# Supplementary Note: Nanobody Designs Against a *Trueperella pyogenes* Toxin

Target, Toxin from *Trueperella pyogenes* (possibly one domain of it): MHHRKAAPVKLAFSPLAKVDLSNIRDHTEEKWGPCQAELYLRELQTSLESLTDFPLRDRLRKELESACRSLTGSQHVIFYRCEDDAVVVVRILQRHMDIDSRLSDS

Starting nanobody, numbered sequentially along the chain: QVQLVESGGGVVQTGDSLMLSCTVSGHDLELYDTGWFRQTPRKQREFVAAIIGGFGLTIYGNSVKGRFTVSRDNAKNMVYLRMNSLKPEDTAVYFCAVSGDEVFSIGEAEGYTYWGQGTQVTVSS

In silico complex, binder last:
Amino acid sequence: MHHRKAAPVKLAFSPLAKVDLSNIRDHTEEKWGPCQAELYLRELQTSLESLTDFPLRDRLRKELESACRSLTGSQHVIFYRCEDDAVVVVRILQRHMDIDSRLSDS
Amino acid sequence: QVQLVESGGGVVQTGDSLMLSCTVSGHDLELYDTGWFRQTPRKQREFVAAIIGGFGLTIYGNSVKGRFTVSRDNAKNMVYLRMNSLKPEDTAVYFCAVSGDEVFSIGEAEGYTYWGQGTQVTVSS
């Protein structure tokens, strides 16, 4: 019936998103050590993979090529857009960045 | 100039493990994506796995997910592909490749600017 598939991976990363990923790894390892960093980075990886496994989840019916969508995780928000046949990760930013600075005082 | 050299290929038995290495010179693996592709004589090149610039997020093709692991050592500028539970279907020439500056779909070979010479992996039944 529907047997021709194994579609290629349709995920792309902007240069800034790659810098964001590097900063997240370094920060998480510095603050909480490699074990906690590994657990969190695995959570983040699962979120990124979900962008390609469940495209109907974000209702891509809109003509919003320039508009960013977001997927909120526990510590970061993934900003992405859909182009042609790929999901482009634009940025991955700290959730509640202003709150994080105040949390460092506690 | 960017140069890639694969190593670690060989002949193994079904169920064995094998680790491939890719030494990259002239390129910063922290900032660029590295992919592994494989090619058989009668099929198009197939995406196997990639490790993304930044913290090293890993992406796997469906046929190898759960069996293969990609990793890198930024200090040595090396990327590895550990292949577990090998099957005859994994027989292929394996290539490592590194991206340029353009945004591209990670699984598409056209987005990779620099390629190694390939290393043969043969899995006997």

Every structure and every binding outcome described here is computed by structure prediction; none has been measured.

## The end of CDR2 beside Val9 and Gln45

The first design combines T58K and I59F, two neighbouring swaps in CDR2 of the binder. In the parent, here the starting nanobody, Thr58 hydrogen-bonds to the target's Gln45 through both its backbone and its side chain, while Ile59 packs against the target's Val9. Grafting T58K and I59F onto the parent leaves its predicted grip on the target about unchanged, and the parent stays as it was. In the model, Lys58 keeps only the backbone hydrogen bond to Gln45. Phe59 turns from Val9 to Leu11 and Phe13, and the binder's Glu108 now also packs on Lys10. The larger aromatic surface at 59 may offset the hydrogen bond lost at 58.

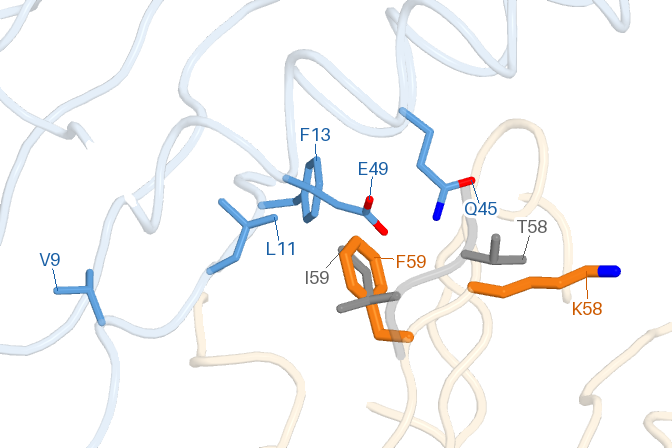
Close-up of I59F and T58K, with the old side chains in gray, the new ones in orange and the target's Val9, Leu11, Phe13, Gln45 and Glu49 in blue. The close-ups each come from a single predicted structure, whose polar contacts are dashed; a bond that most other predictions lack is treated as absent in the text.

## CDR1, the CDR2 turn and CDR3 around Lys18

The next design pairs D33G in CDR1 with F55G in CDR2. In the parent, Asp33 packs on the target's Lys18 and forms a salt bridge with it. Phe55 is a broad hydrophobic contact, lying against Leu21, Arg25, Leu41 and Leu44 of the target. The D33G and F55G variant's engagement with the target likely fades, and the parent is kept. The model does not settle on a trustworthy pose, so no replacement contacts can be described. Glycine has no side chain to supply either the charge at 33 or the packing at 55, which probably accounts for the decline, though the two losses cannot be told apart.

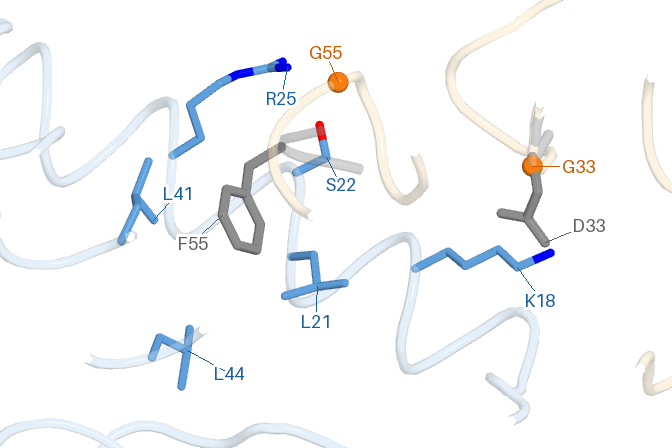
Close-up of F55G and D33G, laid onto the earlier design's pose, with the target's Lys18, Leu21, Ser22, Arg25, Leu41 and Leu44.

Position 33 changes again in a design that joins D33P with G53A in CDR2 and I106F in CDR3. The parent's Asp33 still holds Lys18 by its salt bridge, and Gly53 only grazes Lys18 and Leu21. Ile106 pairs backbone to backbone with the target's Leu11 and packs on Phe13. If D33P, G53A and I106F are tested together, they should come out behind the parent, which remains in place. The variant's placement is too uncertain to list new contacts. Proline cannot replace the charge that Asp33 offers Lys18, a likely contributor, but the swaps at 53 and 106 may matter as well.

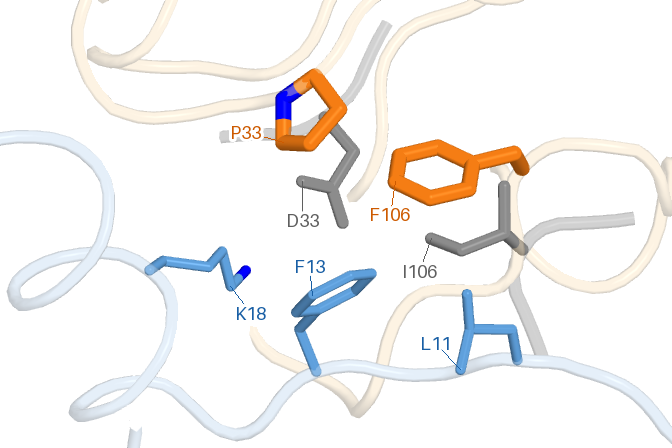
Close-up of I106F and D33P, with the target's Leu11, Phe13 and Lys18.

Next come F55S and E102G. Phe55 is the same CDR2 residue that rests on Leu21, Arg25, Leu41 and Leu44; Glu102, in CDR3, has no steady contact with the target. From what the model says, F55S with E102G likely enhances binding by a large margin, and both swaps are carried forward in a new parent. The whole pose shifts. Ser55 packs on Leu21 alone, and its backbone hydrogen-bonds to Ser22, while Gly102 still makes no steady contact. Elsewhere, Ile52 gains packing on Lys18, Tyr60 on Gln45 and Glu108 on Lys10, whereas Leu57 gives up Phe13 and Gln45. A smaller residue at 55 may permit the closer backbone approach, but the contacts do not show how much each swap contributes.

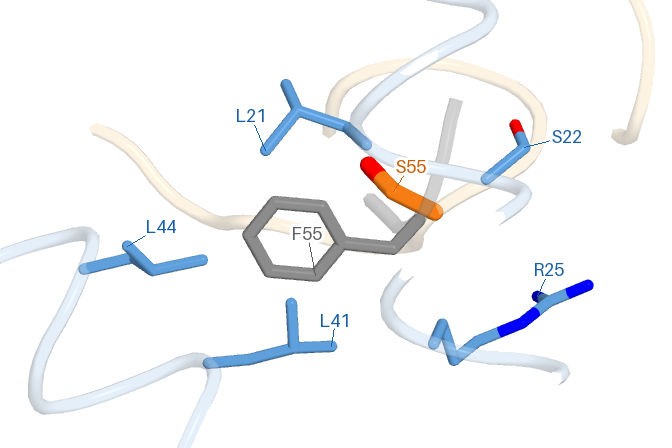
Close-up of F55S, with the target's Leu21, Ser22, Arg25, Leu41 and Leu44.

Position 55 is altered once more, by S55E, together with F104S in CDR3. In the new parent, Ser55 packs on Leu21 and bonds through its backbone to Ser22. Phe104 lies near Leu11, Ala12, Phe13 and Lys18 without a firm contact. In silico, S55E with F104S should lower affinity for the target severely, so the parent stands. No dependable pose emerges for either new residue. One plausible reason is that Ser104 gives up an aromatic side chain in a largely hydrophobic neighbourhood; the longer, charged Glu55 could be equally to blame.

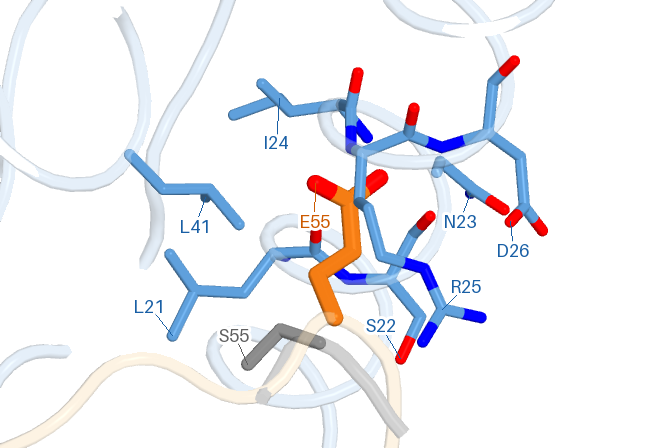
Close-up of S55E, laid onto the earlier design's pose, with the target's Leu21, Ser22, Asn23, Ile24, Arg25, Asp26 and Leu41.

## CDR2 and CDR3 from Arg25 to Lys10

The following design carries T58Q in CDR2 and S105G in CDR3. Thr58 hydrogen-bonds to the target's Gln45 in the parent, and Ser105 packs on Lys10. Grafting T58Q and S105G onto the parent leaves its predicted grip on the target much as it was, and neither swap is kept. Gln58 now makes only loose contact with Gln45 and Glu49, and Gly105 sits lightly near Lys10, Leu11 and Ala12. Meanwhile the binder's Leu57 gains packing on Leu41 and Gln45, which may make up for what is lost at 58 and 105.

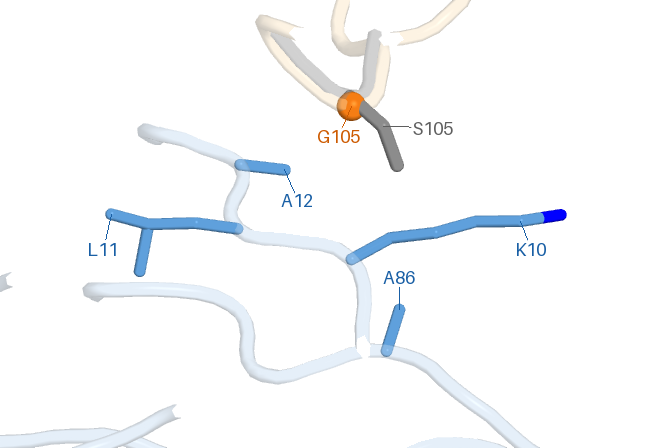
Close-up of S105G, with the target's Lys10, Leu11, Ala12 and Ala86.

D33E and G54V are introduced together next. Asp33 forms the salt bridge with the target's Lys18, and Gly54, in the CDR2 turn, hydrogen-bonds through its backbone to Arg25. The D33E and G54V variant's engagement with the target likely fades dramatically, leaving the parent in place. Neither new side chain can be placed with confidence. Glutamate preserves the negative charge, so charge alone does not explain the fall; the added bulk of valine where glycine sat is a reasonable suspect, as is the longer side chain at 33.

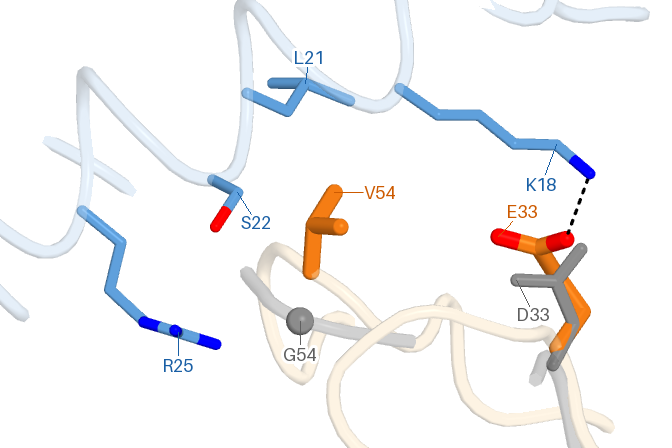
Close-up of G54V and D33E, with the target's Lys18, Leu21, Ser22 and Arg25.

Another design changes two nearby CDR2 residues, S55L and G56S. Ser55 packs on the target's Leu21 and hydrogen-bonds to Ser22 through its backbone, while Gly56 passes close to Arg25 with little real contact. If S55L and G56S are tested together, they should come out far behind the parent, which is retained. Again the modelled pose is too unsure to read. Leucine is hydrophobic, as is nearby Leu21, so a mismatch of polarity seems an unlikely cause; its greater size at 55 is the simpler suspicion, with G56S not excluded.

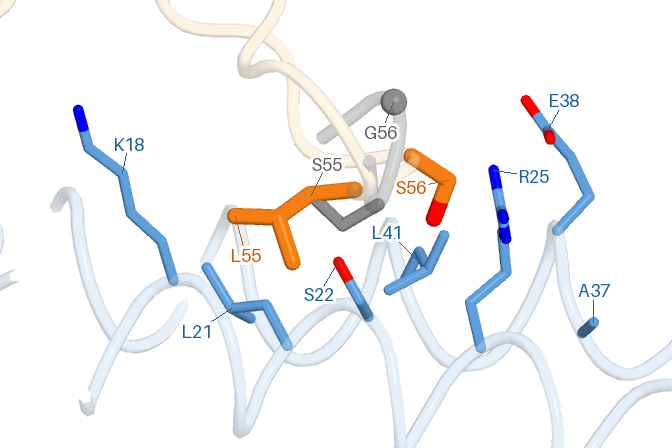
Close-up of S55L and G56S, laid onto the earlier design's pose, with the target's Lys18, Leu21, Ser22, Arg25, Ala37, Glu38 and Leu41.

L57D in CDR2 is then combined with I106P in CDR3. The parent's Leu57 packs on the target's Leu48, and Ile106 pairs with Leu11 backbone to backbone. From what the model says, L57D with I106P likely diminishes binding to a large degree, and the parent is unchanged. The prediction offers no reliable contacts for Asp57 or Pro106. A charged aspartate is a poor partner for Leu48, and proline is poorly suited to backbone pairing, so either swap could contribute.

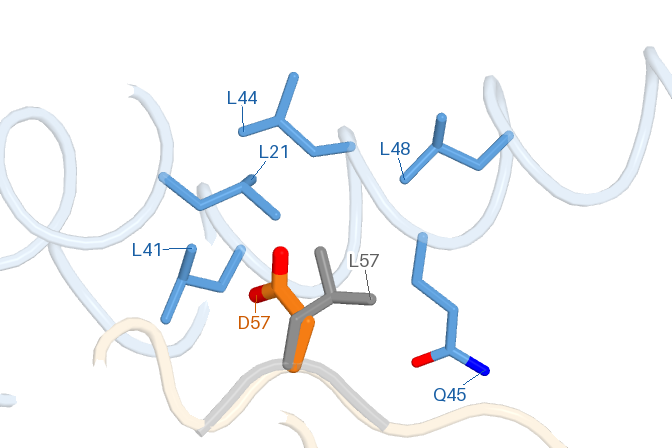
Close-up of L57D, laid onto the earlier design's pose, with the target's Leu21, Leu41, Leu44, Gln45 and Leu48.

## CDR3 along Val9 to Pro15

Two CDR3 swaps come next, V103E and G107N. Val103 packs on the target's Pro15, and Gly107 has no lasting contact. In silico, V103E with G107N should raise affinity for the target, a plain gain, and the design carrying both becomes the parent. Glu103 packs on Phe13 and Ser14. The side chain of Asn107 hydrogen-bonds to the backbone of Val9 and Leu11, and also packs on Lys10 and Leu11. Around them, Leu57 regains Gln45, while Ile59 and Ile106 both reach Leu11. The polar side chain of Asn107 supplies hydrogen bonds that glycine could not, a likely part of the gain, though V103E is not tested apart from it.

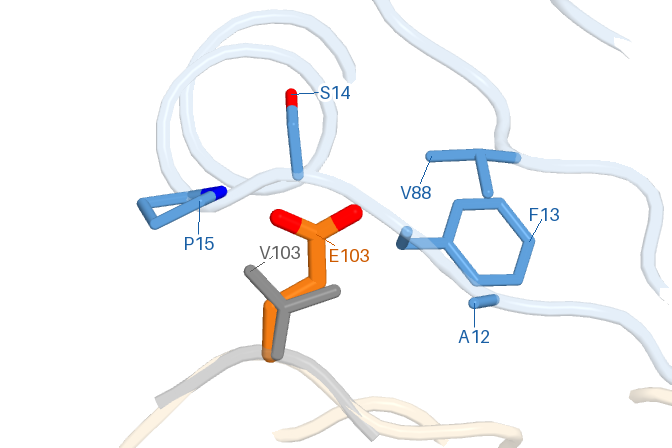
Close-up of V103E, with the target's Ala12, Phe13, Ser14, Pro15 and Val88.

F104I and I106V are then tried side by side. In this parent, Phe104 hovers near Leu11, Ala12, Phe13 and Lys18, and Ile106 pairs with the backbone of Leu11 while packing on Leu11 and Phe13. Grafting F104I and I106V onto the parent leaves its predicted grip on the target essentially unchanged, and the swaps are not adopted. Ile104 remains loosely near Ala12 and Phe13. Val106 keeps the backbone pairing and Phe13, losing its packing on Leu11. Both swaps exchange one hydrophobic residue for another, which may be why so little changes.

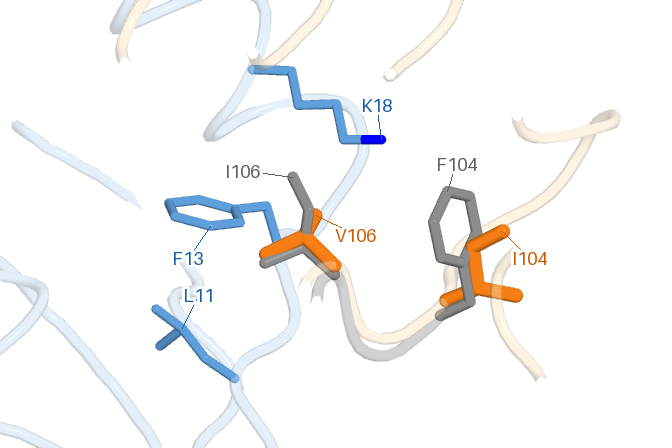
Close-up of I106V and F104I, with the target's Leu11, Phe13 and Lys18.

I59G in CDR2 and E103Y in CDR3 form the next design. Ile59 packs on the target's Leu11 and Glu49, and Glu103 on Phe13 and Ser14. The I59G and E103Y variant's engagement with the target likely fades very sharply, and the parent holds. No credible set of new contacts is available. Gly59 has no side chain with which to pack, a probable loss; Tyr103 removes a negative charge, and its share cannot be separated.

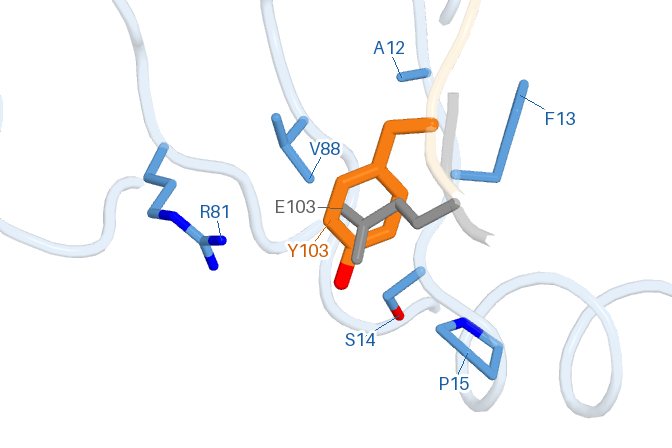
Close-up of E103Y, with the target's Ala12, Phe13, Ser14, Pro15, Arg81 and Val88.

D33N in CDR1 now accompanies F104I. Asp33 forms the salt bridge with Lys18, and Phe104 remains a loose neighbour of Leu11, Ala12, Phe13 and Lys18. If D33N and F104I are tested together, they should come out about level with the parent, which is kept. Asn33 hydrogen-bonds to Lys18, and Ile104 packs on Ala12 and Phe13 and pairs with the backbone of Phe13. Ile52 gains Leu21, while Ile106 loses its packing on Leu11. Asparagine is uncharged but still polar, so it can plausibly keep hold of Lys18.

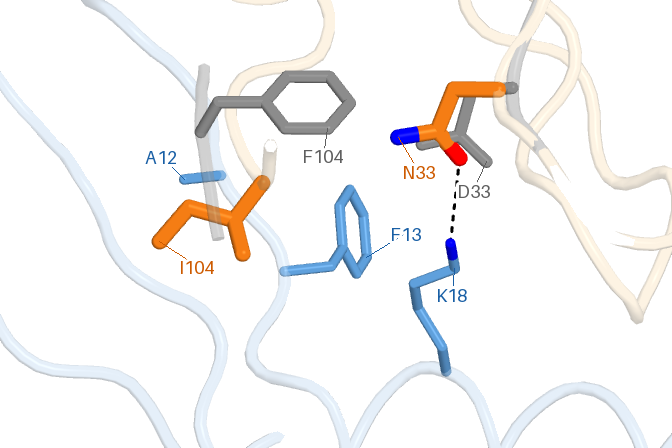
Close-up of F104I and D33N, with the target's Ala12, Phe13 and Lys18.

A related design joins F104L to I106V. The parent's Phe104 has only its loose contacts, and Ile106 holds Leu11 and Phe13. From what the model says, F104L with I106V likely has no real effect on binding, and the parent continues. Leu104 stays near Leu11, Ala12 and Phe13, and Val106 preserves every contact of Ile106. The binder's Glu110 gains a salt bridge with Lys10, yet the predicted ranking does not move, and the contacts do not say why.

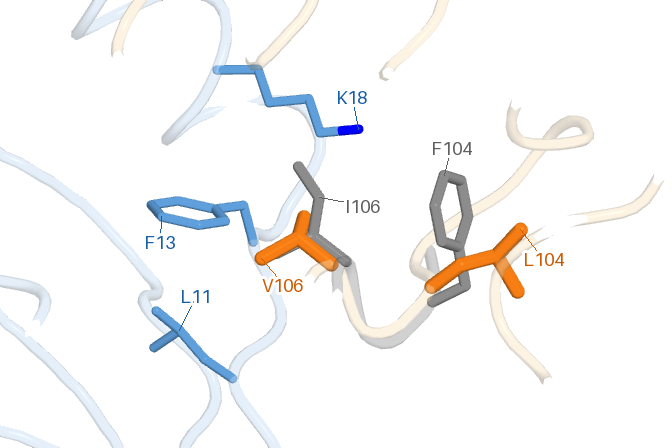
Close-up of I106V and F104L, with the target's Leu11, Phe13 and Lys18.

## CDR2 and CDR3 over Leu21 and Phe13

S55F is paired with I59V in the next design. Ser55 packs on Leu21, with backbone hydrogen bonds to Ser22 and Arg25, and Ile59 packs on Leu11 and Glu49. In silico, S55F with I59V should lower affinity for the target drastically, and the parent is retained. The new residues have no pose worth interpreting. Phenylalanine is much larger than serine and may not fit the shifted arrangement, although the smaller Val59 could also play a part.

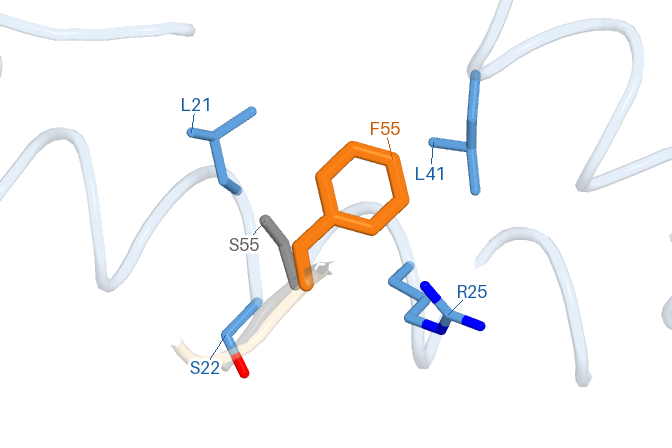
Close-up of S55F, with the target's Leu21, Ser22, Arg25 and Leu41.

The design that follows brings together G53S, S105T and I106V. Gly53 has no steady contact in the parent, Ser105 packs on Lys10, and Ile106 pairs with the backbone of Leu11 and packs on Leu11 and Phe13. Grafting G53S, S105T and I106V onto the parent improves its predicted grip on the target by a plain margin, and all three are carried forward. Ser53 comes loosely near Lys18 and Ser22, and Thr105 near Lys10, Leu11 and Ala12. Val106 keeps the backbone pairing and Phe13. Beyond the swaps, Ile52 gains Leu21, Gly102 a backbone hydrogen bond to Lys18, and Glu103 packing on Ala12. These added contacts may help, but none points to a single responsible swap.

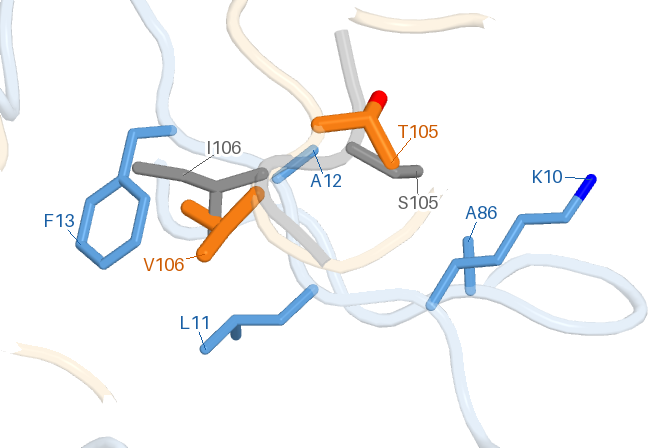
Close-up of I106V and S105T, with the target's Lys10, Leu11, Ala12, Phe13 and Ala86.

## The whole interface

This last design is the overall best, predicted to bind far better than the starting nanobody, with moderate confidence in its modelled interface.

Final nanobody: QVQLVESGGGVVQTGDSLMLSCTVSGHDLELYDTGWFRQTPRKQREFVAAIISGSGLTIYGNSVKGRFTVSRDNAKNMVYLRMNSLKPEDTAVYFCAVSGDGEFTVNEAEGYTYWGQGTQVTVSS

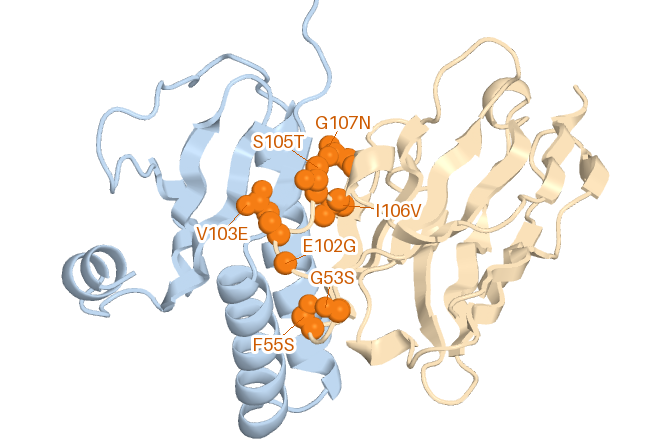
The whole final complex, with the target in pale blue, the binder in pale orange and the side chains that differ from the start as orange spheres.

## What this target wants from a binder

The predictions favor a polar residue at 33 that can engage Lys18. Asp does so by a salt bridge, and Asn appears to serve about as well; Gly, Pro and Glu all accompany declines, always alongside other swaps. At 55 they favor small Ser, whose backbone reaches Ser22 and Arg25. Glu, Leu and Phe fare badly there once the pose has shifted, though never tested alone. Keeping Gly at 54 and 56 is the cautious choice, while 53 accepts Ser in the best design.

Further along CDR2, hydrophobic side chains suit 52, 57 and 59, where they meet Phe13, Leu21, Leu48 and Leu11. Asp57 and Gly59 both belong to failing pairs and are best avoided. Position 58 is more forgiving: Lys and Gln leave the predicted outcome level in their combinations.

In CDR3, Glu103 packs on Ala12 and forms a salt bridge with Arg81 in the final model. Position 104 accepts Phe, Ile or Leu, whereas Ser is doubtful. Val or Ile suits 106, where backbone pairing with Leu11 persists; Pro and Phe appear only in declining designs. Asn107 is attractive because its side chain bonds to the backbone of Val9 and Leu11. Glu108, never varied, sits well beside Lys10. Above all, the predictions caution against bulk in the CDR2 turn and against losing hydrophobic packing along Leu11 and Phe13.